Target, glycine cleavage system protein H from Paraconexibacter: MRGTYIEVDGFTLDPGLLYDPQTHMWVEPRDGGIVRVGFDPLGRETSGDIVSLSFVPVGTVVDRGGSFGDVEAAKLVGPLLSPVAGTVRAHSADALADPGMVNHDPLGAWLVELEPDPGTPPADGLLTGDALPEWFSAEVARFRAKGMIAE

Starting design, a 67-residue minibinder: PGEPVFEDDPDSEPKLRKFLNQRFEGGKKNPELRPNLIKLAKRVRKRPKFRNLRPKMDEIIEELEAL

Predicted structure:
Amino acid sequence: MRGTYIEVDGFTLDPGLLYDPQTHMWVEPRDGGIVRVGFDPLGRETSGDIVSLSFVPVGTVVDRGGSFGDVEAAKLVGPLLSPVAGTVRAHSADALADPGMVNHDPLGAWLVELEPDPGTPPADGLLTGDALPEWFSAEVARFRAKGMIAE
Amino acid sequence: PGEPVFEDDPDSEPKLRKFLNQRFEGGKKNPELRPNLIKLAKRVRKRPKFRNLRPKMDEIIEELEAL
């Protein structure tokens, strides 16, 4: 349920979202079989401040782990990796015009909408609900141990 | 799709060169990608750690702007 936030090691999570442990992107199912994707708080934190975003054209087919665009941030440059296999159906004009909204509110700042591939549930391999505190706490500890985020 | 390139990676320069070359080839084929690739090349060009990539960034910018 959106808006019922939990706190895990100083990070805010929405347990109603789906979280990809591989990409640190969240997934939000929408009407019409569409999903929205964005950075989870750890994905946002490890990148540093995001300064620019670009997305592949609407209509592009992406695999899970495939690129739906590129990001330039304070600590990295790289692809935006999709947590689901599907077809890009919309870009967030707001996120393109002002990447600062992602820095401020990663859970509220969607990047693209995708139509998932037929026959594969968009939740496949994603975490949600009661699984989140233990998983996310372990991820925070792992990233801190590697020096990727502050203590 | 390529891998994220962290600035503190000791191999970051050759990894970023490879990443940007792949994007450059895509931008030649797809006009919709060019403005964002030009912007990214300009931003990478400004990063002091990647000053050795500046000739390649200039090539990307010049060629994509000419198309």
């Amino acid at each position: 349920m959106r808006g019922t936030y939990i706190e895990v090691d100083g990070f805010t999570l929405d347990p109603g979202l789906l979280y990809d442990p591989q990409t640190h992107m969240w997934v939000e199912p929408r009407d019409g079989g569409i999903v929205r994707v964005g950075f989870d708080p750890l994905g946002r934190e490890t990148s540093g401040d995001i300064v620019s975003l670009s997305f592949v054209p609407v209509g592009t087919v992406v695999d899970r782990g495939g690129s739906f665009g590129d990001v330039e941030a304070a600590k990295l440059v790289g692809p935006l990796l999709s947590p689901v296999a599907g077809t890009v159906r919309a870009h967030s004009a707001d996120a393109l015009a002002d990447p600062g909204m992602v820095n401020h509110d990663p859970l509220g700042a969607w990047l693209v909408e995708l139509e998932p591939d037929p026959g594969t549930p968009p939740a496949d391999g994603l975490l949600t609900g009661d699984a989140l505190p233990e998983w996310f706490s372990a991820e925070v500890a792992r990233f801190r141990a590697k020096g990727m985020i502050a203590e | 799709p390529g891998e994220p390139v962290f600035e503190d990676d000791p191999d970051s320069e050759p990894k970023l060169r490879k990443f940007l070359n792949q994007r450059f080839e895509g931008g030649k084929k797809n006009p919709e990608l060019r403005p964002n690739l030009i912007k990214l090349a300009k931003r990478v060009r400004k990063r002091p750690k990647f000053r050795n990539l500046r000739p390649k960034m200039d090539e990307i910018i010049e060629e994509l702007e000419a198309l």

The site consists mainly of strands and adjoining loops, around target V51–P57 and G66–L81. The binder's N-terminal loop runs alongside target K75–P79, with V5 and E7 forming backbone hydrogen bonds to target V77 and K75. Binder helix 1 places L16 and F19 against target V77 and pairs R23 with target D70. Helix 2 reaches from target P57 to target E72, which forms salt bridges with binder R43 and R47.

All structures and binding outcomes here are computational predictions, and none has been measured. Each mutant is built on and compared with the reference, the best design so far, initially the starting design. Residues belong to the binder unless marked as the target's.

## Mutant 1: L16I

The L16I mutant is predicted to lose affinity for the target. Both side chains touch target V77 from helix 1, while P1 loses its contact with target L81. Isoleucine branches closer to the backbone and may suit the helix less well than leucine.

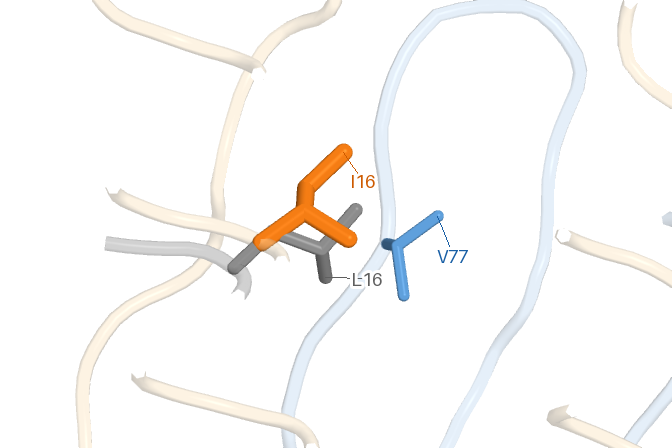
L16I beside target V77, with the old side chain in gray, the new one in orange and target residues in blue. Dashes in these pictures mark polar contacts in a single prediction; the description keeps to bonds found in a majority of the models.

## Mutant 2: R23S+E32D+L40V

The modelled interaction of R23S+E32D+L40V is far weaker than that of the reference. No reliable bound arrangement emerges. All three replacements shorten helical side chains that meet the target: R23 at target D70, E32 at target P57 and L40 at target E72. Serine cannot keep the R23 salt bridge, a plausible cost, but the three effects are not separated.

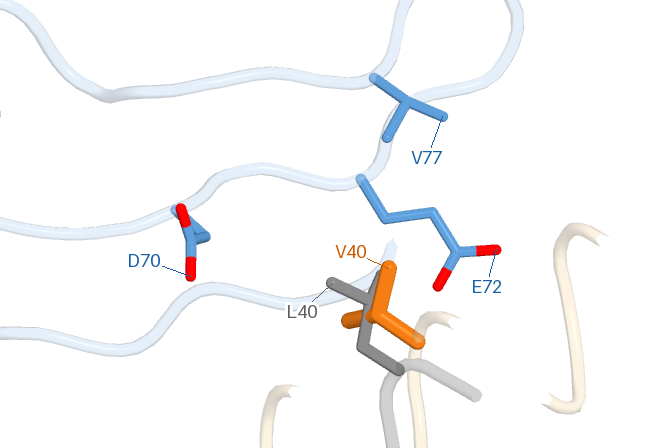
L40V with target D70, E72 and V77.

## Mutant 3: L16R+N36Q+R43Q

For this binder, L16R+N36Q+R43Q is expected to hinder binding severely. The mutant cannot be placed on the target with confidence. L16R puts a charge where leucine meets the nonpolar target V77, N36Q lengthens the side chain at target S54, and R43Q removes a charge paired with target E72. Any of these could contribute.

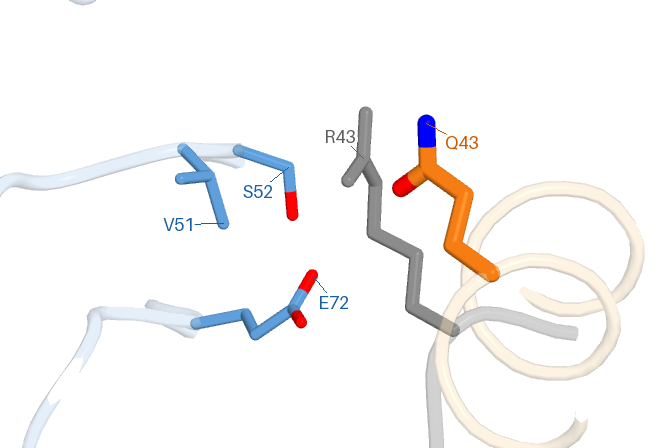
R43Q laid onto the reference pose, with target V51, S52 and E72.

## Mutant 4: L33I+K39F+R43Y

Following L33I+K39F+R43Y, the binder is predicted to bind much more weakly. Its position on the target becomes uncertain. In the reference, L33 rests on target P57, K39 grazes target S52 and L53, and R43 pairs with target E72. Exchanging two flexible, positive side chains on helix 2 for aromatic rings may spoil both fit and charge pairing.

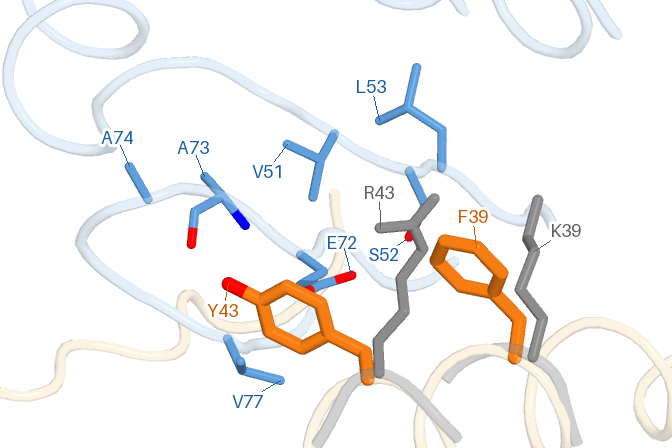
R43Y and K39F laid onto the reference pose, with target residues including S52, L53 and E72.

## Mutant 5: V5L

Carrying V5L, the design is expected to be a far weaker binder than the reference. V5 bonds to target V77 through its backbone, which leucine could also do in principle, yet no dependable complex results. The loop may be sensitive to side-chain shape here, although the contacts do not explain the loss.

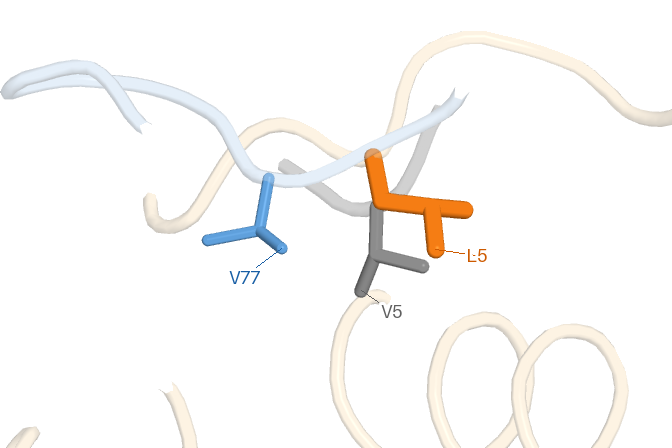
V5L beside target V77.

## Mutant 6: E3A+E7G+L33I

The E3A+E7G+L33I mutant loses much of its predicted affinity. Its binding mode is unresolved. In the reference, E3 only brushes target P79, whereas E7 bonds to the backbone of target K75, and glycine could loosen that stretch of loop. L33I, beside target P57, also appears in mutant 4 and may share responsibility.

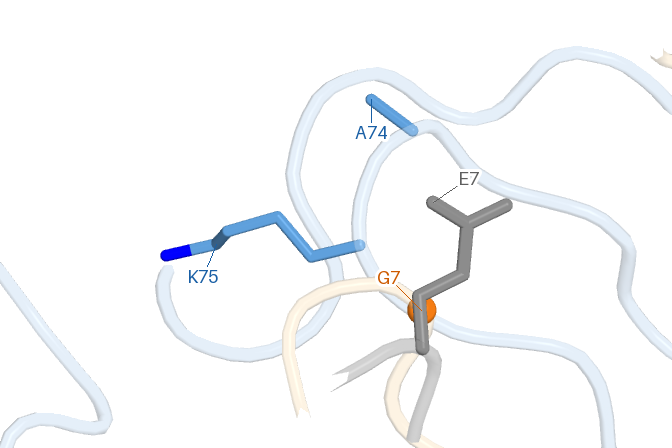
E7G with target A74 and K75.

## Mutant 7: P4I+E32Q

The computed interaction of P4I+E32Q gains strength over the reference. In the loop, I4 keeps proline's contact with target P79 and also reaches target L76. On helix 2, Q32 lies against target P57 as glutamate does, but without the charge. The added nonpolar contact is a reasonable explanation, though neither replacement is tested alone. Both carry forward in the new reference.

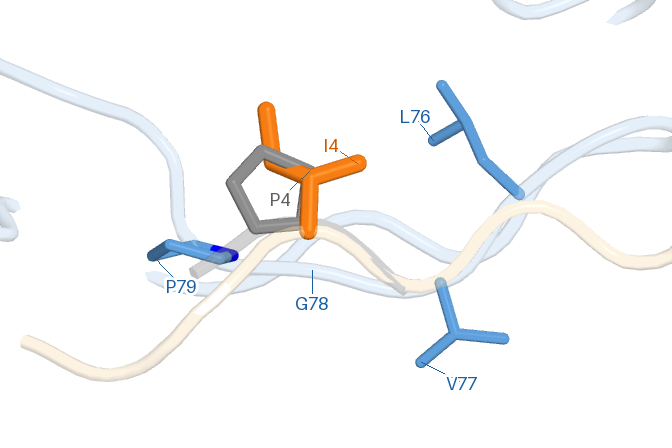
P4I with target L76, V77, G78 and P79.

## Mutant 8: P1Y+V5Y+R23Y

P1Y+V5Y+R23Y is predicted to hinder binding. The binder shifts, with Y1 hydrogen bonding to target D20 and R64, and F6 reaching target G43, S47 and F143. Y5 touches target P79 instead of bonding to target V77, and Y23 exchanges the salt bridge to target D70 for contact with target S67. L16 and F19 also leave target V77. The new contacts apparently do not make up for the old ones.

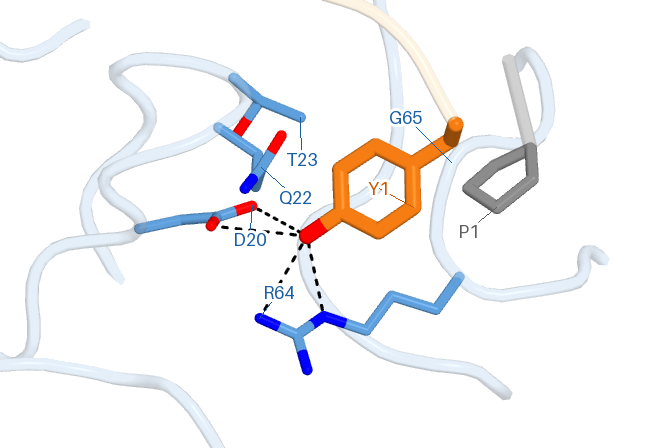
P1Y with target D20, Q22, T23, R64 and G65, the old binder laid onto the new pose.

## Mutant 9: V5I

Following V5I, the binder is expected to hold the target much more weakly. Isoleucine keeps valine's branching and adds just one carbon, yet the complex is no longer well defined. As with V5L, the original backbone bond to target V77 offers no clear explanation.

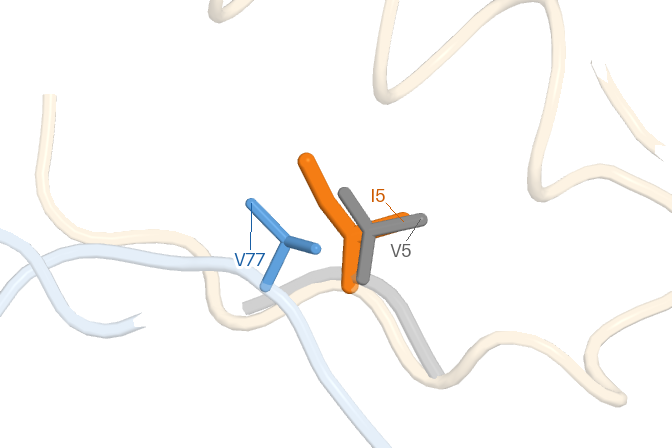
V5I beside target V77.

## Mutant 10: E3K+N36M+R43E

With E3K+N36M+R43E, the design is a far weaker predicted binder than the reference. It finds no convincing placement. R43E turns a salt bridge with target E72 into a likely repulsion, and methionine lacks the amide with which N36 bonds to the backbone of target F55 in the reference. E3K reverses a charge at the margin of the interface. Their individual costs are unknown.

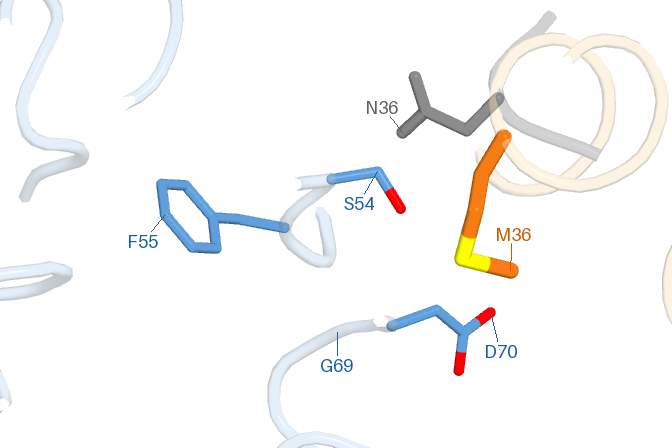
N36M laid onto the reference pose, with target S54, F55, G69 and D70.

## Mutant 11: G2I+V5I

The G2I+V5I mutant shows a large drop in computed affinity. Its bound geometry is uncertain. G2 lies only lightly against target P79, and a larger nonpolar residue there does not rescue V5I, which already causes a large predicted loss alone on this reference.

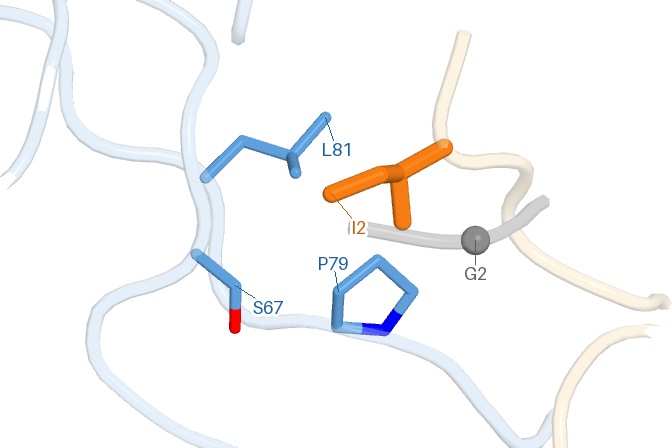
G2I with target S67, P79 and L81.

## Mutant 12: G2N+L33F+R47H

The modelled interaction of G2N+L33F+R47H weakens sharply against the reference. No trustworthy complex is obtained. R47, in the loop after helix 2, pairs with target E72 and bonds to the backbone of target A73, which the shorter, mostly neutral histidine is unlikely to reproduce. The added bulk at positions 2 and 33, near target P79 and P57, may also matter.

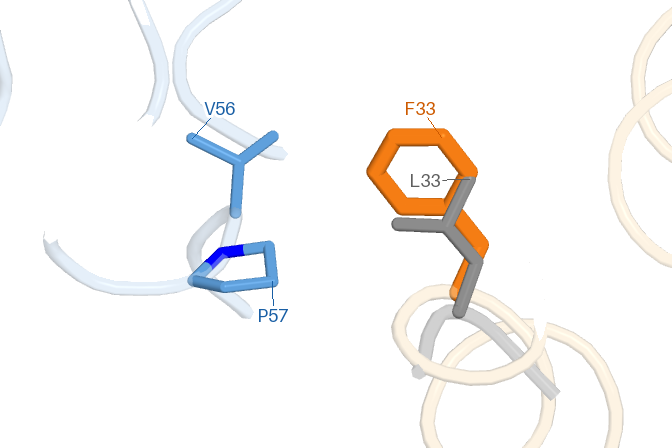
L33F laid onto the reference pose, with target V56 and P57.

## Mutant 13: G2F

For this binder, G2F is predicted to hinder binding greatly. The mutant has no well-supported orientation on the target, although glycine's contact with target P79 is marginal. Glycine permits backbone angles that other residues disfavor, and the loop may depend on that freedom.

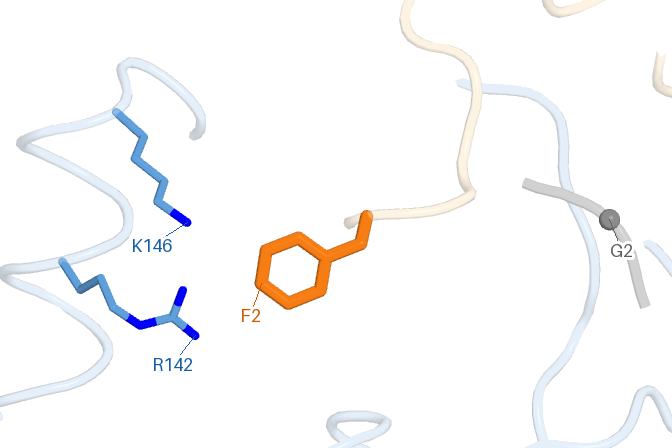
G2F laid onto the reference pose, with target R142 and K146.

## Mutant 14: G2I

Following G2I alone, modelled binding is much weaker. The placement is again unreliable, so this replacement is damaging even without V5I. Every mutant so far that replaces G2 fares badly, consistent with a need for small size or flexibility near target P79.

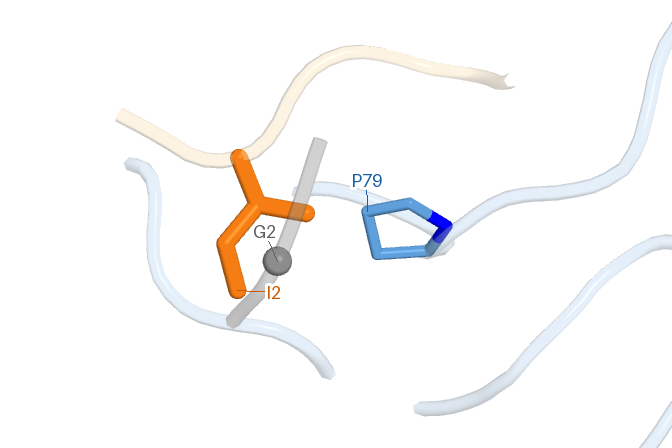
G2I laid onto the reference pose, with target P79.

## Mutant 15: E7D

Carrying E7D, the design is expected to be a weaker binder than the reference. Aspartate preserves the loop's negative charge, its backbone bond to target K75 and its packing against that residue, while R43 gains contact with target S52. The contacts do not reveal why the shorter side chain does worse.

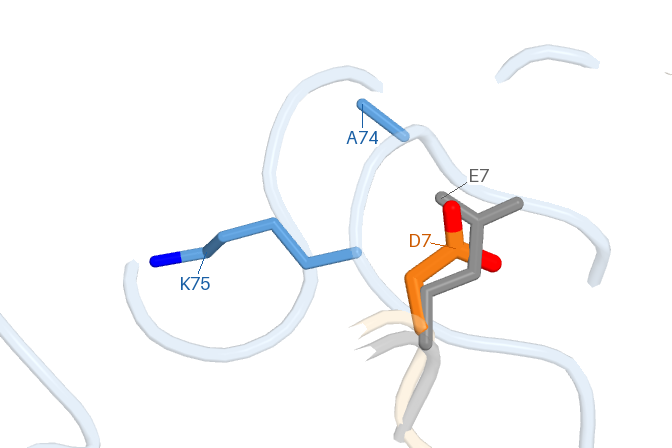
E7D with target A74 and K75.

## Mutant 16: R23L

The R23L mutant is predicted to lose a great deal of affinity. Leucine cannot form the salt bridge to target D70 and makes no consistent contact of its own. P1 also leaves target S67 and L81, and I4 leaves target P79, while V5 and V44 gain packing against target V77. This single replacement suggests that the charge pair anchors helix 1 and helps position the loop.

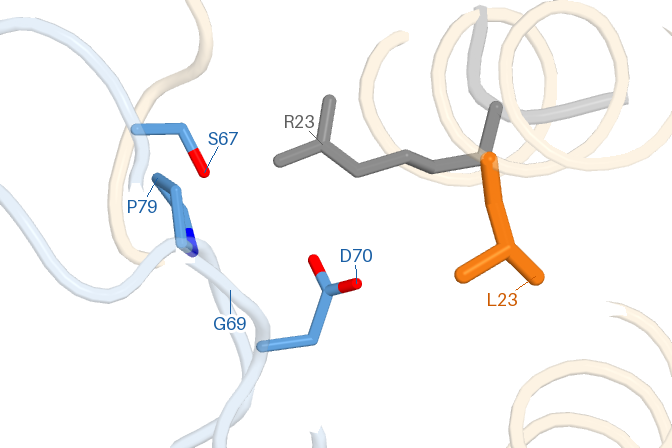
R23L with target S67, G69, D70 and P79.

## Mutant 17: V5I+N36Q+L37A

The computed interaction of V5I+N36Q+L37A is stronger than that of the reference. I5 keeps the backbone bond to target V77, and Q36 bonds to target D70 in place of asparagine's contacts with target S54 and F55. Position 37, on helix 2, has no persistent target contact before or after.

Elsewhere, R23 gains a hydrogen bond to target S67 and K39 gains one to the backbone of target L53, while P1 and L16 lose contacts. Since V5I alone is strongly unfavorable, the helix 2 replacements appear to change how it is accommodated. All three carry forward in the new reference.

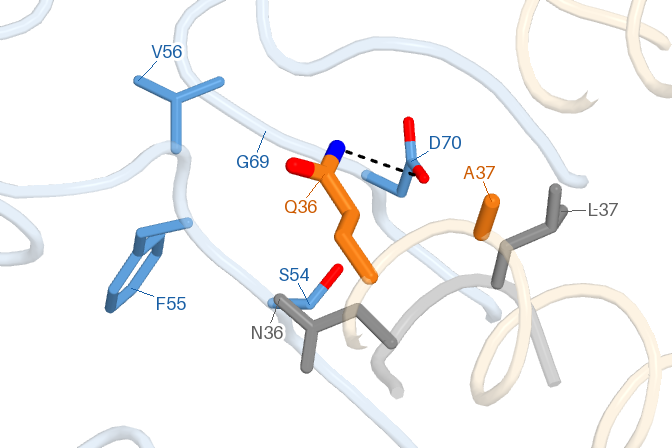
N36Q and L37A with target S54, F55, V56, G69 and D70.

## Mutant 18: Q36N

For this binder, Q36N is predicted to help binding. The restored asparagine gives up target D70 and regains the contact with target S54 and the bond to the backbone of target F55. The shorter amide seems better matched to this strand, and the mutant becomes the reference.

It differs from mutant 9 only by L37A, so alanine at 37 is what makes I5 acceptable in these predictions. The effect is presumably indirect, perhaps through the binder's internal packing.

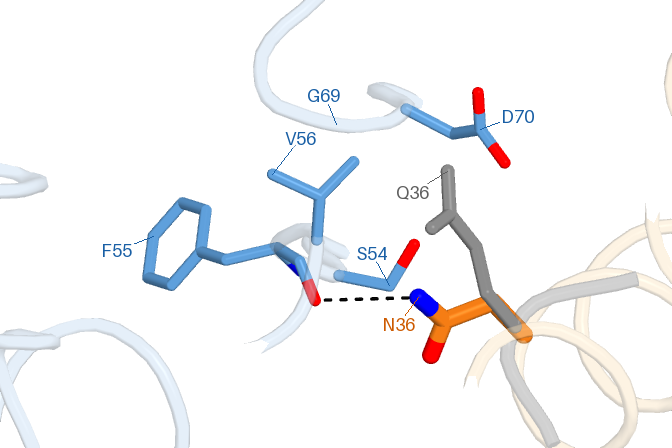
Q36N with target S54, F55, V56, G69 and D70.

## Mutant 19: F6M+N36Q

Following F6M+N36Q, the binder is expected to bind far more weakly. In the loop, M6 still touches target L76 but loses phenylalanine's contact with target M148. Q36 again trades target S54 and F55 for target D70, and R47 loses contact with target V77. N36Q alone would simply restore mutant 17, so the size of the drop suggests a further cost from removing the aromatic ring.

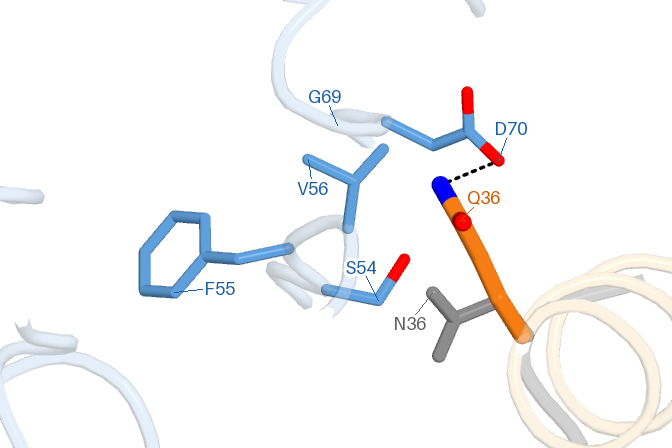
N36Q with target S54, F55, V56, G69 and D70.

## Final design and target preferences

The best design overall is mutant 18: PGEIIFEDDPDSEPKLRKFLNQRFEGGKKNPQLRPNAIKLAKRVRKRPKFRNLRPKMDEIIEELEAL

It carries P4I+V5I+E32Q+L37A, forms a confidently modelled interface and is predicted to bind far better than the starting design.

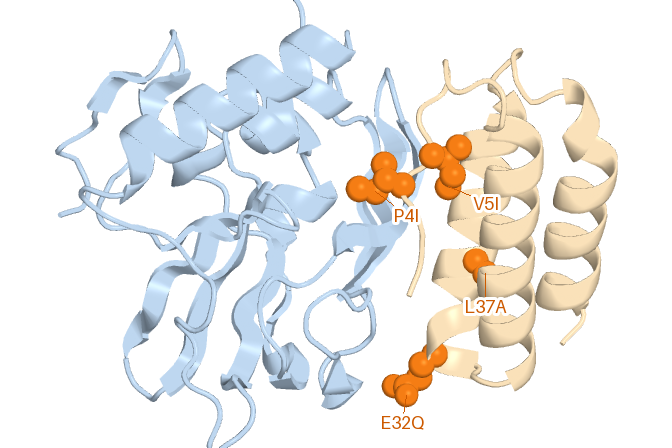
The whole final complex, with the target in pale blue, the binder in pale orange and side chains that differ from the start as orange spheres.

The predictions favor an N-terminal loop whose backbone pairs with target V77 and K75 through positions 5 and 7. Nonpolar I4 and aromatic F6 cover target L76, with F6 extending to target M148. Glycine is preferred at 2, and glutamate over aspartate at 7. Position 5 depends on context: valine works with L37, whereas isoleucine succeeds only alongside A37.

On the helices, the predictions favor nonpolar contacts flanked by charge pairs. F19 covers target V77–P79, V44 meets target V77, and Q32 and L33 lie against target P57. Arginine at 23 pairs with target D70, and arginines at 43 and 47 pair with target E72, although only R23 is tested alone. The short amide of N36 and the long, positive K39 bond to the target backbone at F55 and L53, respectively.

The changes to avoid, on this computed evidence, are removing those arginines, enlarging G2, lengthening N36, and replacing L16 with isoleucine or F6 with methionine. New contacts that pull the loop and helix 1 away from target V77 also appear to be a poor trade.